Biochemist: The target is an antitoxin of the TIGR02293 family, with this sequence: MVALTGTGLVPKRRGKLVLKEQSSDILLGGRARFDDRISIYRLTEEGIPLTAIIKFVSSVPMLKDEQVLAKIIGLSERTLHRRLKTPDEPLNPEQSARAVRFAQVLAKAEDIFGSSEEAQEWMAKPAMGLDGHKPVDLLTNPIGFELVDEFLTRLEYGVYQ

The starting design is an antibody Fv: VH: QVQLVQSGAEVKKPGASVKVSCKASGYTFTSYSINWMRQAPGQGLEWMGWIDAKSGITKYADKFQGRVTFTLDTSISTAYMELSRLRSDDTAVYYCARTKYGNGQLDYWGQGTLVTVSS VL: DVVMTQSPLSLPVTLGQPASISCRSSQSLTLLDKVSFLHWYLQKPGQSPQLLIYKGSNRFSGVPDRFSGSGSGTDFTLKISRVEAEDVGVYYCMQGFHDPRTFGQGTKLEIK

Predicted starting complex, target first:
């Protein structure tokens, strides 16, 4: 959890980083690191099994909404419903990259806001610093991802100065 | 065509170590993890942990943490399990089995390796 | 740890008759009300375990259609529509969602 004050920095008790741990262990399967772009490229080219994303849902309640889940990974709701019957099949590279971007942003938001719940709430609501867009809506393309990631970086950096 | 072939039976004294091999063929070794299980005589199956064949990252069941080590030699598509400080209750058949990252099911198993610990 | 409880533990069956094995988990294994991380294995006498059913209801390659899996949440069932002599062995359920992975105690199926 991050706090801003007009008169000084107040230390925050660090919460458990559930999403960072779950992304590493479950979604990425230990095969890639967020700070190793080549490892991410290789993983997404191979394809992330839909089962990895489904397991990750247990840590990300907003993804229990199939409409949101479909939007995040770039499937229609009808296609997602069909794929849930054969979940072992991997996503294509573009869909895999979308899943990784979402997890990356969510984990970074968790670190900044101090809880998984606050990170997910922020992801789903309009943000003033993003011209009123919802972060989740911007993650549908690479430029939107860069905007969200840069915003989080500035927020993190500004807090400690 | 997928096959996991394990090393032969072993007899060990208490306090020794054992290293069991699991050689894979018929598939892309680095696309899977290798899980290790054991089965004491007349008993059920017990999961010991896994190693990811691409990254070498391991996860050990708490019961075995500190006594078991999983390793790889990817050049020969082989996984290894080493269990140290053996006790008589470590007498079991040890199995390797594969699962694809994210999937969870253990689709192909090795034939098993009997390890007997006796004085 | 997720506790997996099978019943019955011993299952004598007459050839050609149906058999049913129950597996309960201490935690739900079903996500999105659709995907269950519950798997069934058969260990025939003197052999290693082999996968029969994965993710609750999917038959693995080469498994006869007389085997079926059903259930969700915490309650799962394996059914054999007509038991054959080759079906003798110990059946295990396993949850593949939480670490440590855990197995049921096993159900020994025997021909009467």
């Amino acid at each position: 959890m991050v706090a801003l004050t007009g008169t000084g920095l107040v230390p925050k008790r660090r919460g458990k980083l559930v999403l960072k741990e779950q992304s590493s262990d479950i979604l990425l399967g230990g095969r890639a690191r967020f700070d190793d772009r080549i490892s991410i490229y290789r993983l997404t080219e191979e394809g992330i099994p839909l089962t990895a994303i489904i397991k990750f849902v247990s840590s990300v309640p907003m993804l229990k909404d199939e409409q949101v889940l479909a939007k995040i990974i770039g499937l229609s709701e009808r296609t997602l419903h069909r794929r849930l019957k054969t979940p072992d099949e991997p996503l294509n590279p573009e869909q895999s990259a979308r899943a990784v971007r979402f997890a990356q942003v969510l984990a970074k938001a968790e670190d900044i806001f101090g809880s998984s719940e606050e990170a997910q709430e922020w992801m789903a609501k309009p943000a003033m610093g993003l011209d009123g867009h919802k972060p989740v809506d911007l993650l549908t393309n690479p430029i939107g991802f860069e905007l969200v990631d840069e915003f989080l970086t500035r927020l993190e950096y500004g807090v400690y100065q | 065509q997928v096959q996991l072939v394990q090393s032969g039976a072993e007899v060990k004294k208490p306090g020794a170590s054992v290293k069991v091999s699991c050689k894979a063929s018929g598939y892309t070794f680095t696309s899977y993890s290798i899980n290790w299980m054991r089965q004491a005589p007349g008993q059920g199956l017990e999961w010991m942990g896994w190693i990811d064949a691409k990254s070498g990252i391991t996860k050990y069941a708490d019961k075995f943490q500190g006594r078991v080590t999983f390793t790889l030699d990817t050049s020969i598509s082989t996984a290894y399990m080493e269990l140290s400080r053996l006790r008589s209750d470590d007498t079991a058949v040890y199995y390797c089995a594969r699962t694809k990252y994210g999937n969870g099911q253990l689709d192909y198993w090795g034939q098993g390796t009997l390890v007997t610990v006796s004085s | 740890d997720v506790v997996m409880t099978q019943s019955p533990l011993s299952l004598p069956v007459t050839l050609g008759q149906p058999a049913s094995i129950s597996c309960r988990s201490s935690q739900s294994l079903t996500l999105l009300d659709k995907v269950s991380f519950l798997h069934w294995y058969l260990q025939k006498p003197g052999q290693s375990p082999q996968l029969l059913i994965y993710k609750g209801s999917n038959r693995f390659s080469g498994v006869p259609d007389r085997f079926s899996g059903s259930g969700s949440g915490t309650d799962f069932t394996l059914k054999i529509s007509r038991v054959e002599a080759e079906d003798v062995g110990v059946y295990y359920c396993m949850q593949g969602f939480h670490d440590p992975r855990t197995f049921g105690q096993g159900t020994k199926l025997e021909i009467k």

How does it sit on the target?

Structural biologist: The structures and binding effects here are plausible, but all are computed rather than measured. Numbering is sequential along each chain. On the VH side, CDR-H2 lies against target Gly30 and Arg31, while CDR-H3 stretches from target Leu27 to Asp88. The VL loops cover the target helix bearing Ile54 and Lys55 and reach over to Leu84.

Biochemist: What happens with VH Asp52→Tyr + VH Gln105→Arg + VL Phe37→Ser?

Structural biologist: VH Asp52 forms a salt bridge with target Arg31, VH Gln105 hydrogen-bonds to target Asp88, and VL Phe37 rests on target Ile54 and Lys55. Predicted affinity is far lower, so the start remains the parent sequence. The variant has no reliable placement, and the blame cannot be divided among the swaps.

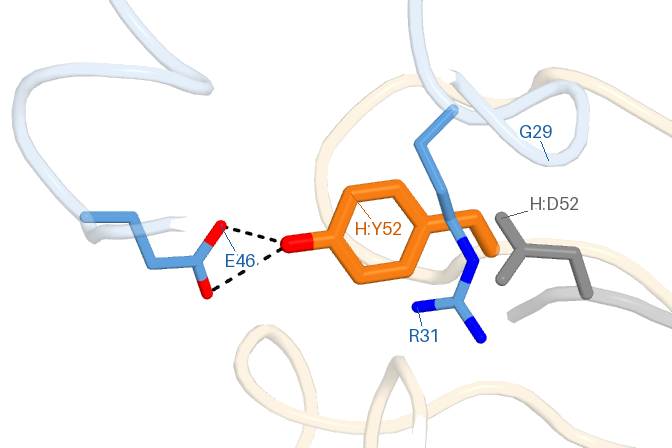
VH Asp52→Tyr, with the old side chain gray, the new one orange, and target Gly29, Arg31 and Glu46 blue. These views use one predicted model apiece and draw its polar contacts as dashes; some don't hold up in repeat predictions, and the text doesn't count them.

Biochemist: And VL Leu31→Val?

Structural biologist: This CDR-L1 leucine leans on target Ile54. With valine, predicted affinity is far higher, and the variant becomes the parent sequence. Valine keeps Ile54, and both it and VL Leu32 now reach target Val57, although VH Lys59 loses a salt bridge to target Asp25. The shorter side chain probably lets the loop settle closer to this hydrophobic helix face.

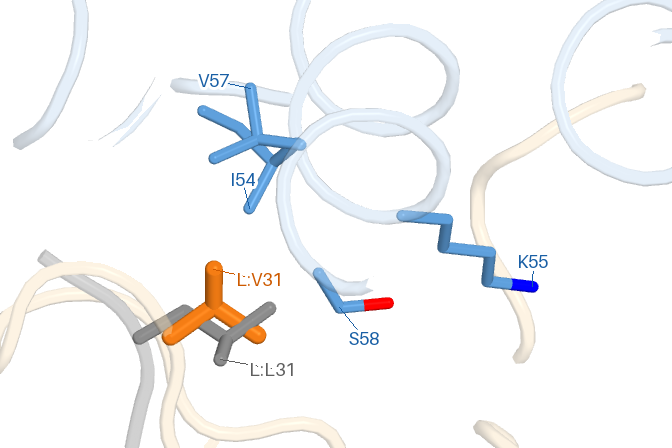
VL Leu31→Val beside target Ile54, Lys55, Val57 and Ser58.

Biochemist: What about VH Asn103→Lys?

Structural biologist: The asparagine, in CDR-H3, sits against target Asp88. The swap gives much lower predicted affinity. Lysine might seem a natural partner for aspartate, but no dependable binding mode emerges. Perhaps the site cannot accommodate its length.

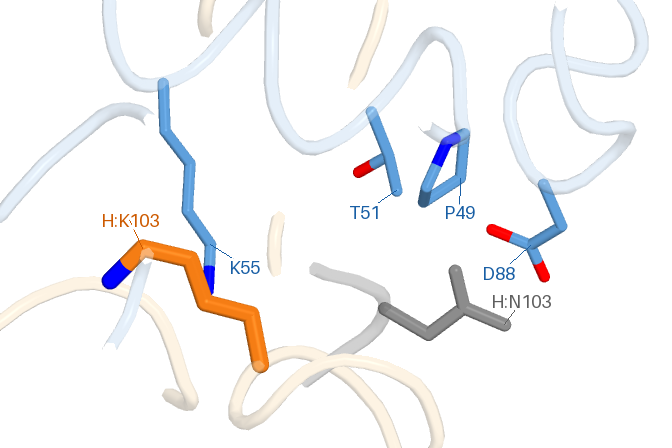
VH Asn103→Lys, overlaid on the parent's pose, with target Pro49, Thr51, Lys55 and Asp88.

Biochemist: How does VL Gly96→Asp fare?

Structural biologist: The backbone of this CDR-L3 glycine hydrogen-bonds to target Lys55. Predicted affinity is about the same, so glycine stays. Aspartate keeps that bond and adds a salt bridge to the same lysine, but VH Asn103 and Gln105 lose target Asp88, and VL Leu32 loses target Val57. The gain and losses may cancel.

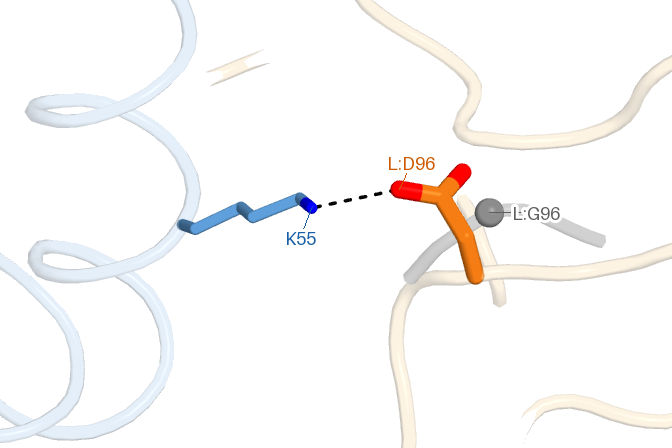
VL Gly96→Asp next to target Lys55.

Biochemist: And VH Gln105→Asn?

Structural biologist: The glutamine hydrogen-bonds from CDR-H3 to target Asp88. Shortening it leaves predicted affinity essentially unchanged, and the swap is not kept. Asparagine finds no lasting contact, while VH Asn103 slips off target Asp88 and VL Lys55 off target Pro87. That hydrogen bond appears dispensable.

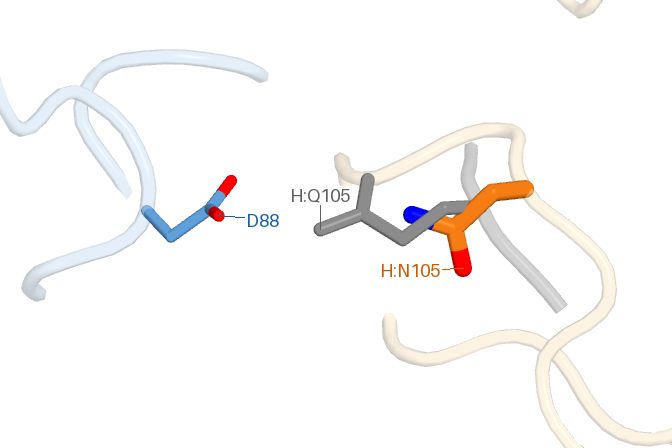
VH Gln105→Asn with target Asp88.

Biochemist: What does VH Tyr32→Arg do?

Structural biologist: This CDR-H1 tyrosine only grazes target Arg31. Predicted affinity hardly moves, and the parent sequence stands. Arginine makes no persistent contact, which suggests a peripheral position.

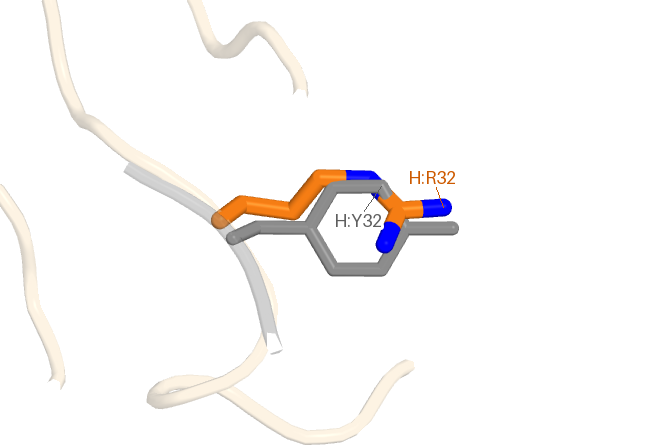
VH Tyr32→Arg, with no target residue near enough to draw.

Biochemist: How about VH Asp52→Gln?

Structural biologist: In CDR-H2, the aspartate lies against target Arg31 and pairs with its charge. Predicted affinity is far lower with glutamine, and the complex cannot be placed with confidence. Since this swap comes alone, it points to a need for the negative charge, the short side chain, or both.

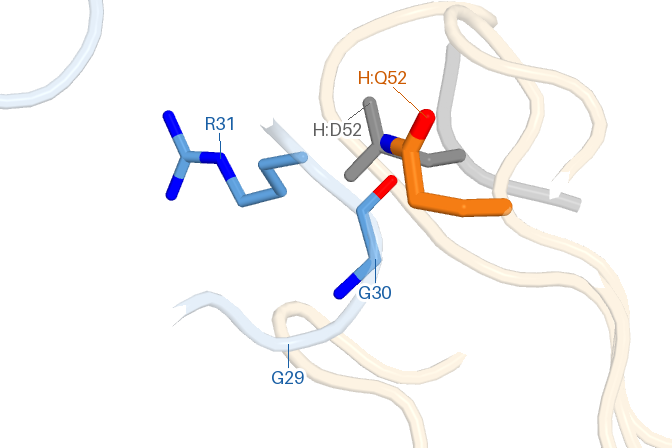
VH Asp52→Gln near target Gly29, Gly30 and Arg31.

Biochemist: What comes of VH Ser31→Asp + VL Lys55→Leu + VL Phe97→Leu?

Structural biologist: VH Ser31 brushes target Arg31 and Glu46. VL Lys55, in CDR-L2, touches target Thr51 and Pro87 and forms a salt bridge with Asp88. VL Phe97, in CDR-L3, covers target Lys55 and Ser58. Predicted affinity is higher, and all three swaps enter the parent sequence.

VH Asp31 and VL Leu55 make only glancing contact, while VL Leu97 keeps the phenylalanine's partners. VH Asn103 trades packing against target Asp88 for a hydrogen bond to it, VH Gly102 loses its backbone bond to target Thr51, and VH Lys54 eases off target Arg31. These contacts do not readily explain the gain, and no single swap can be credited.

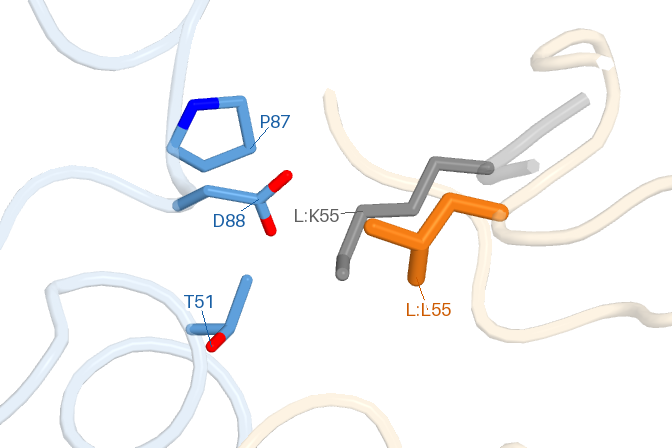
VL Lys55→Leu with target Thr51, Pro87 and Asp88.

Biochemist: And VH Tyr32→Leu + VH Tyr101→Arg + VL Leu32→Lys?

Structural biologist: VH Tyr32 skims target Arg31. VH Tyr101, in CDR-H3, hydrogen-bonds to the backbone of target Leu27 and nestles among Leu28, Arg31, Ile48, Pro49 and Ala52. VL Leu32 meets target Val57, Lys64 and Leu84. This variant has far lower predicted affinity.

VH Leu32 remains marginal. VH Arg101 pairs with target Glu46 but brings positive charge near target Arg31, and VL Lys32 shifts to target Ile54 and Glu77, pairing with the latter. VL Lys34 loses target Glu66. The new salt bridges probably cannot repay the lost nonpolar packing, though the swaps are not separated.

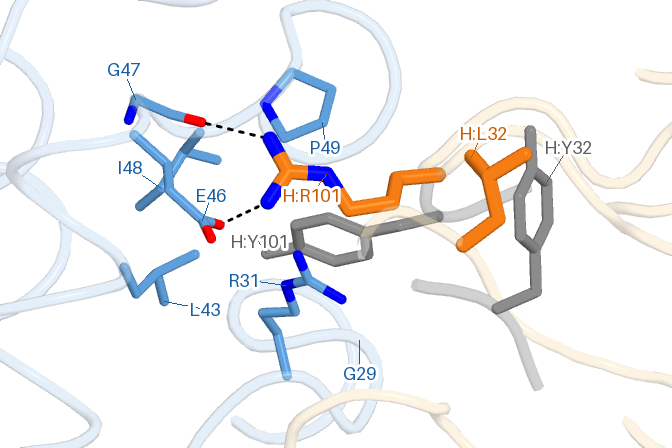
VH Tyr101→Arg + VH Tyr32→Leu among target residues including Arg31, Glu46, Gly47 and Pro49.

Biochemist: What about VL Val31→Trp + VL Leu97→Thr + VL Arg101→Asp?

Structural biologist: The valine fits against target Ile54, Val57 and Ser58, the leucine against target Lys55 and Ser58, and the CDR-L3 arginine sits near the like charge of target Lys55. Predicted affinity comes out lower. Tryptophan reaches target Leu69 and Leu84, but VL Leu32 loses target Val57 and Leu84. Threonine scarcely engages, and aspartate finds no stable partner. Crowding in CDR-L1 and thinner packing in CDR-L3 could both contribute.

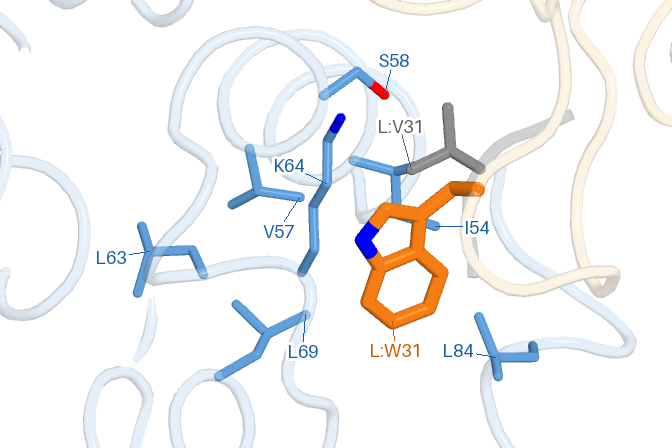
VL Val31→Trp with target residues including Ile54, Val57, Leu69 and Leu84.

Biochemist: How does VH Ser55→Asp + VL Lys34→Gln + VL Val35→Ile compare?

Structural biologist: The CDR-H2 serine hydrogen-bonds to the backbone of target Gly30. In CDR-L1, the lysine pairs with target Glu66 and lies along Leu84, and the valine touches target Ile54 and Pro87. The result is lower predicted affinity. Isoleucine adds contact with target Leu84 and glutamine retains it, but the hydrogen bond and salt bridge are gone, which may outweigh the extra packing.

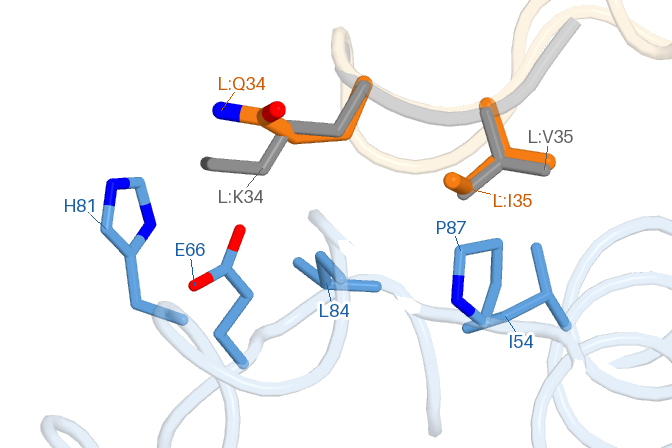
VL Val35→Ile + VL Lys34→Gln near target Ile54, Glu66, His81, Leu84 and Pro87.

Biochemist: And VH Gly104→Ser?

Structural biologist: This CDR-H3 glycine just reaches target Lys55. Predicted affinity stays level, and glycine is retained. Serine's contact is equally faint. VH Asn103 loses its hydrogen bonds to target Thr51 and Asp88, while VH Gly102 regains its bond to Thr51 and CDR-H2 packs a little more, apparently an even trade.

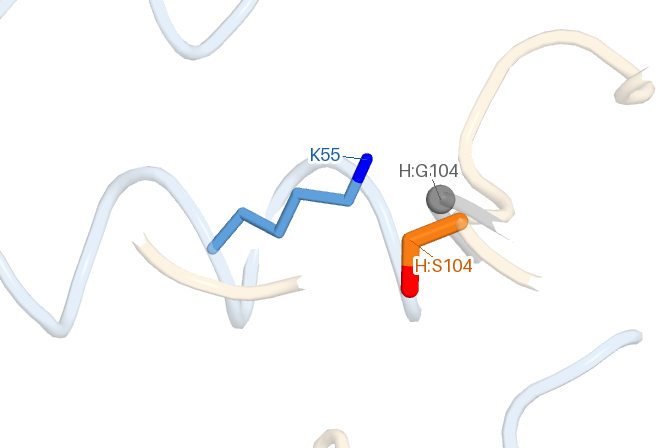
VH Gly104→Ser beside target Lys55.

Biochemist: What happens with VH Asp31→Val + VH Gly102→Leu + VL Phe37→Met?

Structural biologist: The aspartate lightly touches target Arg31, and the glycine passes close to target Pro49, Thr51, Ala52 and Lys55. The phenylalanine presses on target Ile54 and Lys55. Predicted affinity is much lower. VH Val31 makes a backbone hydrogen bond to target Arg31, but VH Leu102 lies at target Gly29, VH Tyr101 loses target Leu28, and VL Met37 holds no consistent contact. Added bulk may displace CDR-H3, and losing the aromatic ring may also cost.

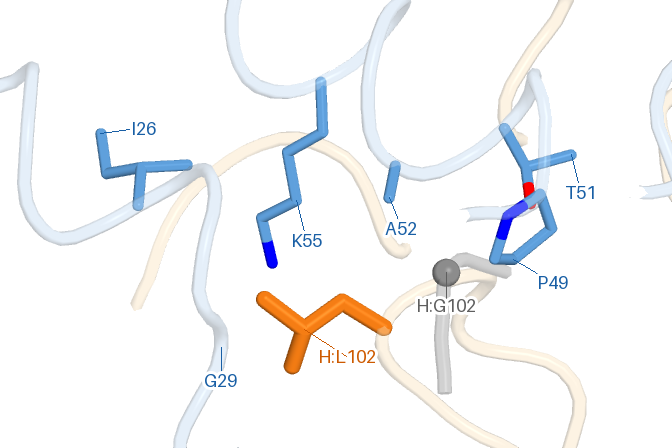
VH Gly102→Leu with target residues including Gly29, Pro49, Thr51 and Ala52.

Biochemist: What about VH Ile57→Glu?

Structural biologist: This CDR-H2 isoleucine lies over target Gly30 and Arg33. There is no appreciable change in predicted affinity, so the parent sequence holds. Glutamate keeps both contacts and adds a salt bridge to Arg33, whose benefit may be offset by the cost of stripping water from the charges.

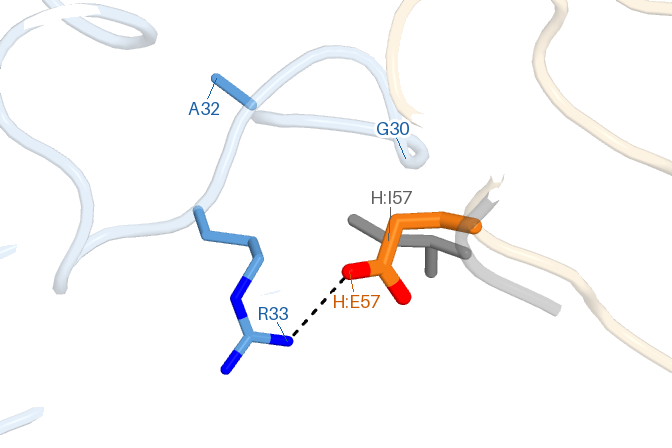
VH Ile57→Glu by target Gly30, Ala32 and Arg33.

Biochemist: And VH Ile57→Met?

Structural biologist: Starting from the same contacts with target Gly30 and Arg33, predicted affinity is again similar, and isoleucine stays. Methionine keeps only Gly30, so touching Arg33 seems to matter little.

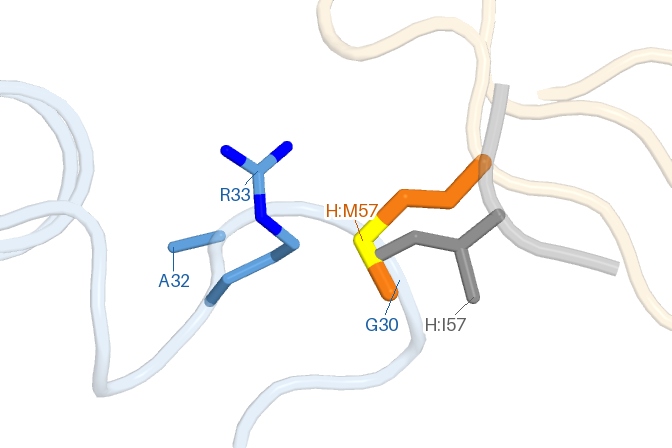
VH Ile57→Met by target Gly30, Ala32 and Arg33.

Biochemist: How does VH Asp31→Tyr + VH Ile57→Trp + VH Thr58→Glu do?

Structural biologist: The aspartate grazes target Arg31, the isoleucine covers target Gly30 and Arg33, and the threonine has no regular partner. Predicted affinity is comparable, and none of the swaps is carried forward. Tryptophan adds target Ala32, while tyrosine and glutamate stay as detached as the residues they replace. These positions look tolerant.

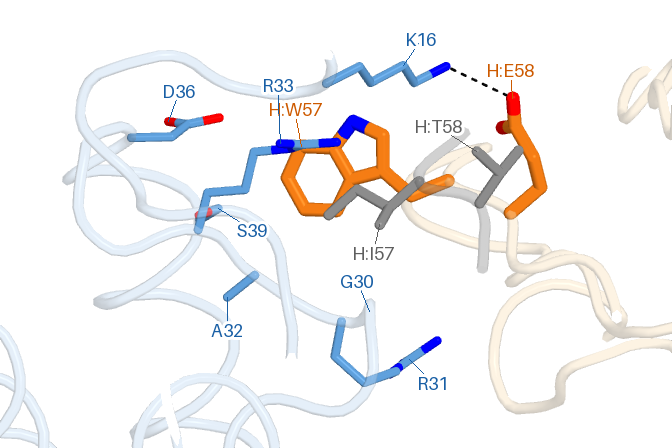
VH Ile57→Trp + VH Thr58→Glu with target residues including Gly30, Arg31, Ala32 and Arg33.

Biochemist: And VH Asp52→Asn + VH Lys54→Glu + VH Leu106→Phe?

Structural biologist: The aspartate touches target Gly30 and pairs with Arg31. The lysine, though near that arginine's like charge, pairs with target Glu46. The CDR-H3 leucine has no sustained contact. Here predicted affinity is lower. Asparagine keeps only Gly30, glutamate turns to pair with target Arg42, and phenylalanine stays off the target. VH Thr30 also loses its backbone bond to target Arg31. A looser hold on that arginine is a likely cause, consistent with the other VH Asp52 variants, but it is not isolated here.

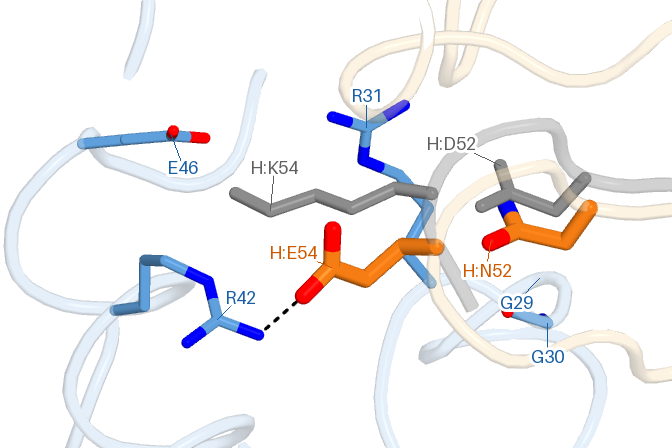
VH Asp52→Asn + VH Lys54→Glu near target Gly29, Gly30, Arg31, Arg42 and Glu46.

Biochemist: Which design ranks best overall?

Structural biologist: The one carrying VH Ser31→Asp + VL Leu31→Val + VL Lys55→Leu + VL Phe97→Leu. Its predicted affinity is far higher than the start's, and its interface is modelled with confidence. Its sequence is: VH: QVQLVQSGAEVKKPGASVKVSCKASGYTFTDYSINWMRQAPGQGLEWMGWIDAKSGITKYADKFQGRVTFTLDTSISTAYMELSRLRSDDTAVYYCARTKYGNGQLDYWGQGTLVTVSS VL: DVVMTQSPLSLPVTLGQPASISCRSSQSLTVLDKVSFLHWYLQKPGQSPQLLIYLGSNRFSGVPDRFSGSGSGTDFTLKISRVEAEDVGVYYCMQGLHDPRTFGQGTKLEIK

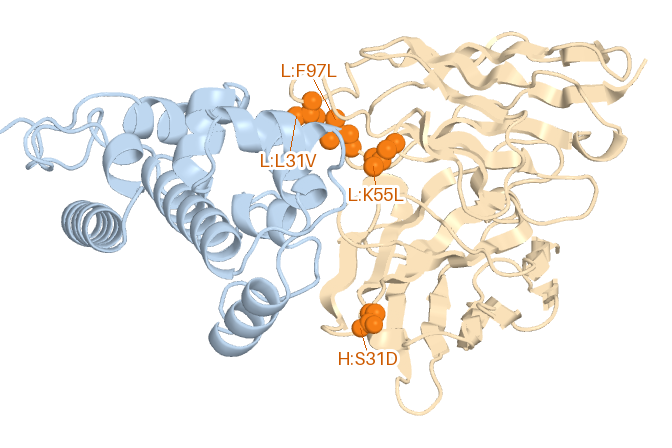
The whole final complex, with the target pale blue, the binder pale orange and side chains that differ from the start as orange spheres.

Biochemist: So what does this target want from a binder?

Structural biologist: The predictions most clearly favor a compact hydrophobic valine at VL 31 against target Ile54 and Val57, a short acid at VH 52 facing target Arg31, and asparagine over lysine at VH 103, near target Thr51 and Asp88.

With less certainty, because the swaps come in groups, they favor aromatic rings at VH 101 and VL 37, glycine at VH 102, and leucines at VL 32, 55 and 97. The same goes for VH Ser55 bonding to the target backbone, and for VH Lys54 and VL Lys34 pairing with target Glu46 and Glu66 respectively. VH 32, 57, 104 and 105 tolerate the single swaps described, without benefit.

The predictions argue against adding bulk where the loops fit closely, or giving up nonpolar packing for charge. An extra salt bridge, whether to target Lys55 or Arg33, is not enough by itself to raise predicted affinity.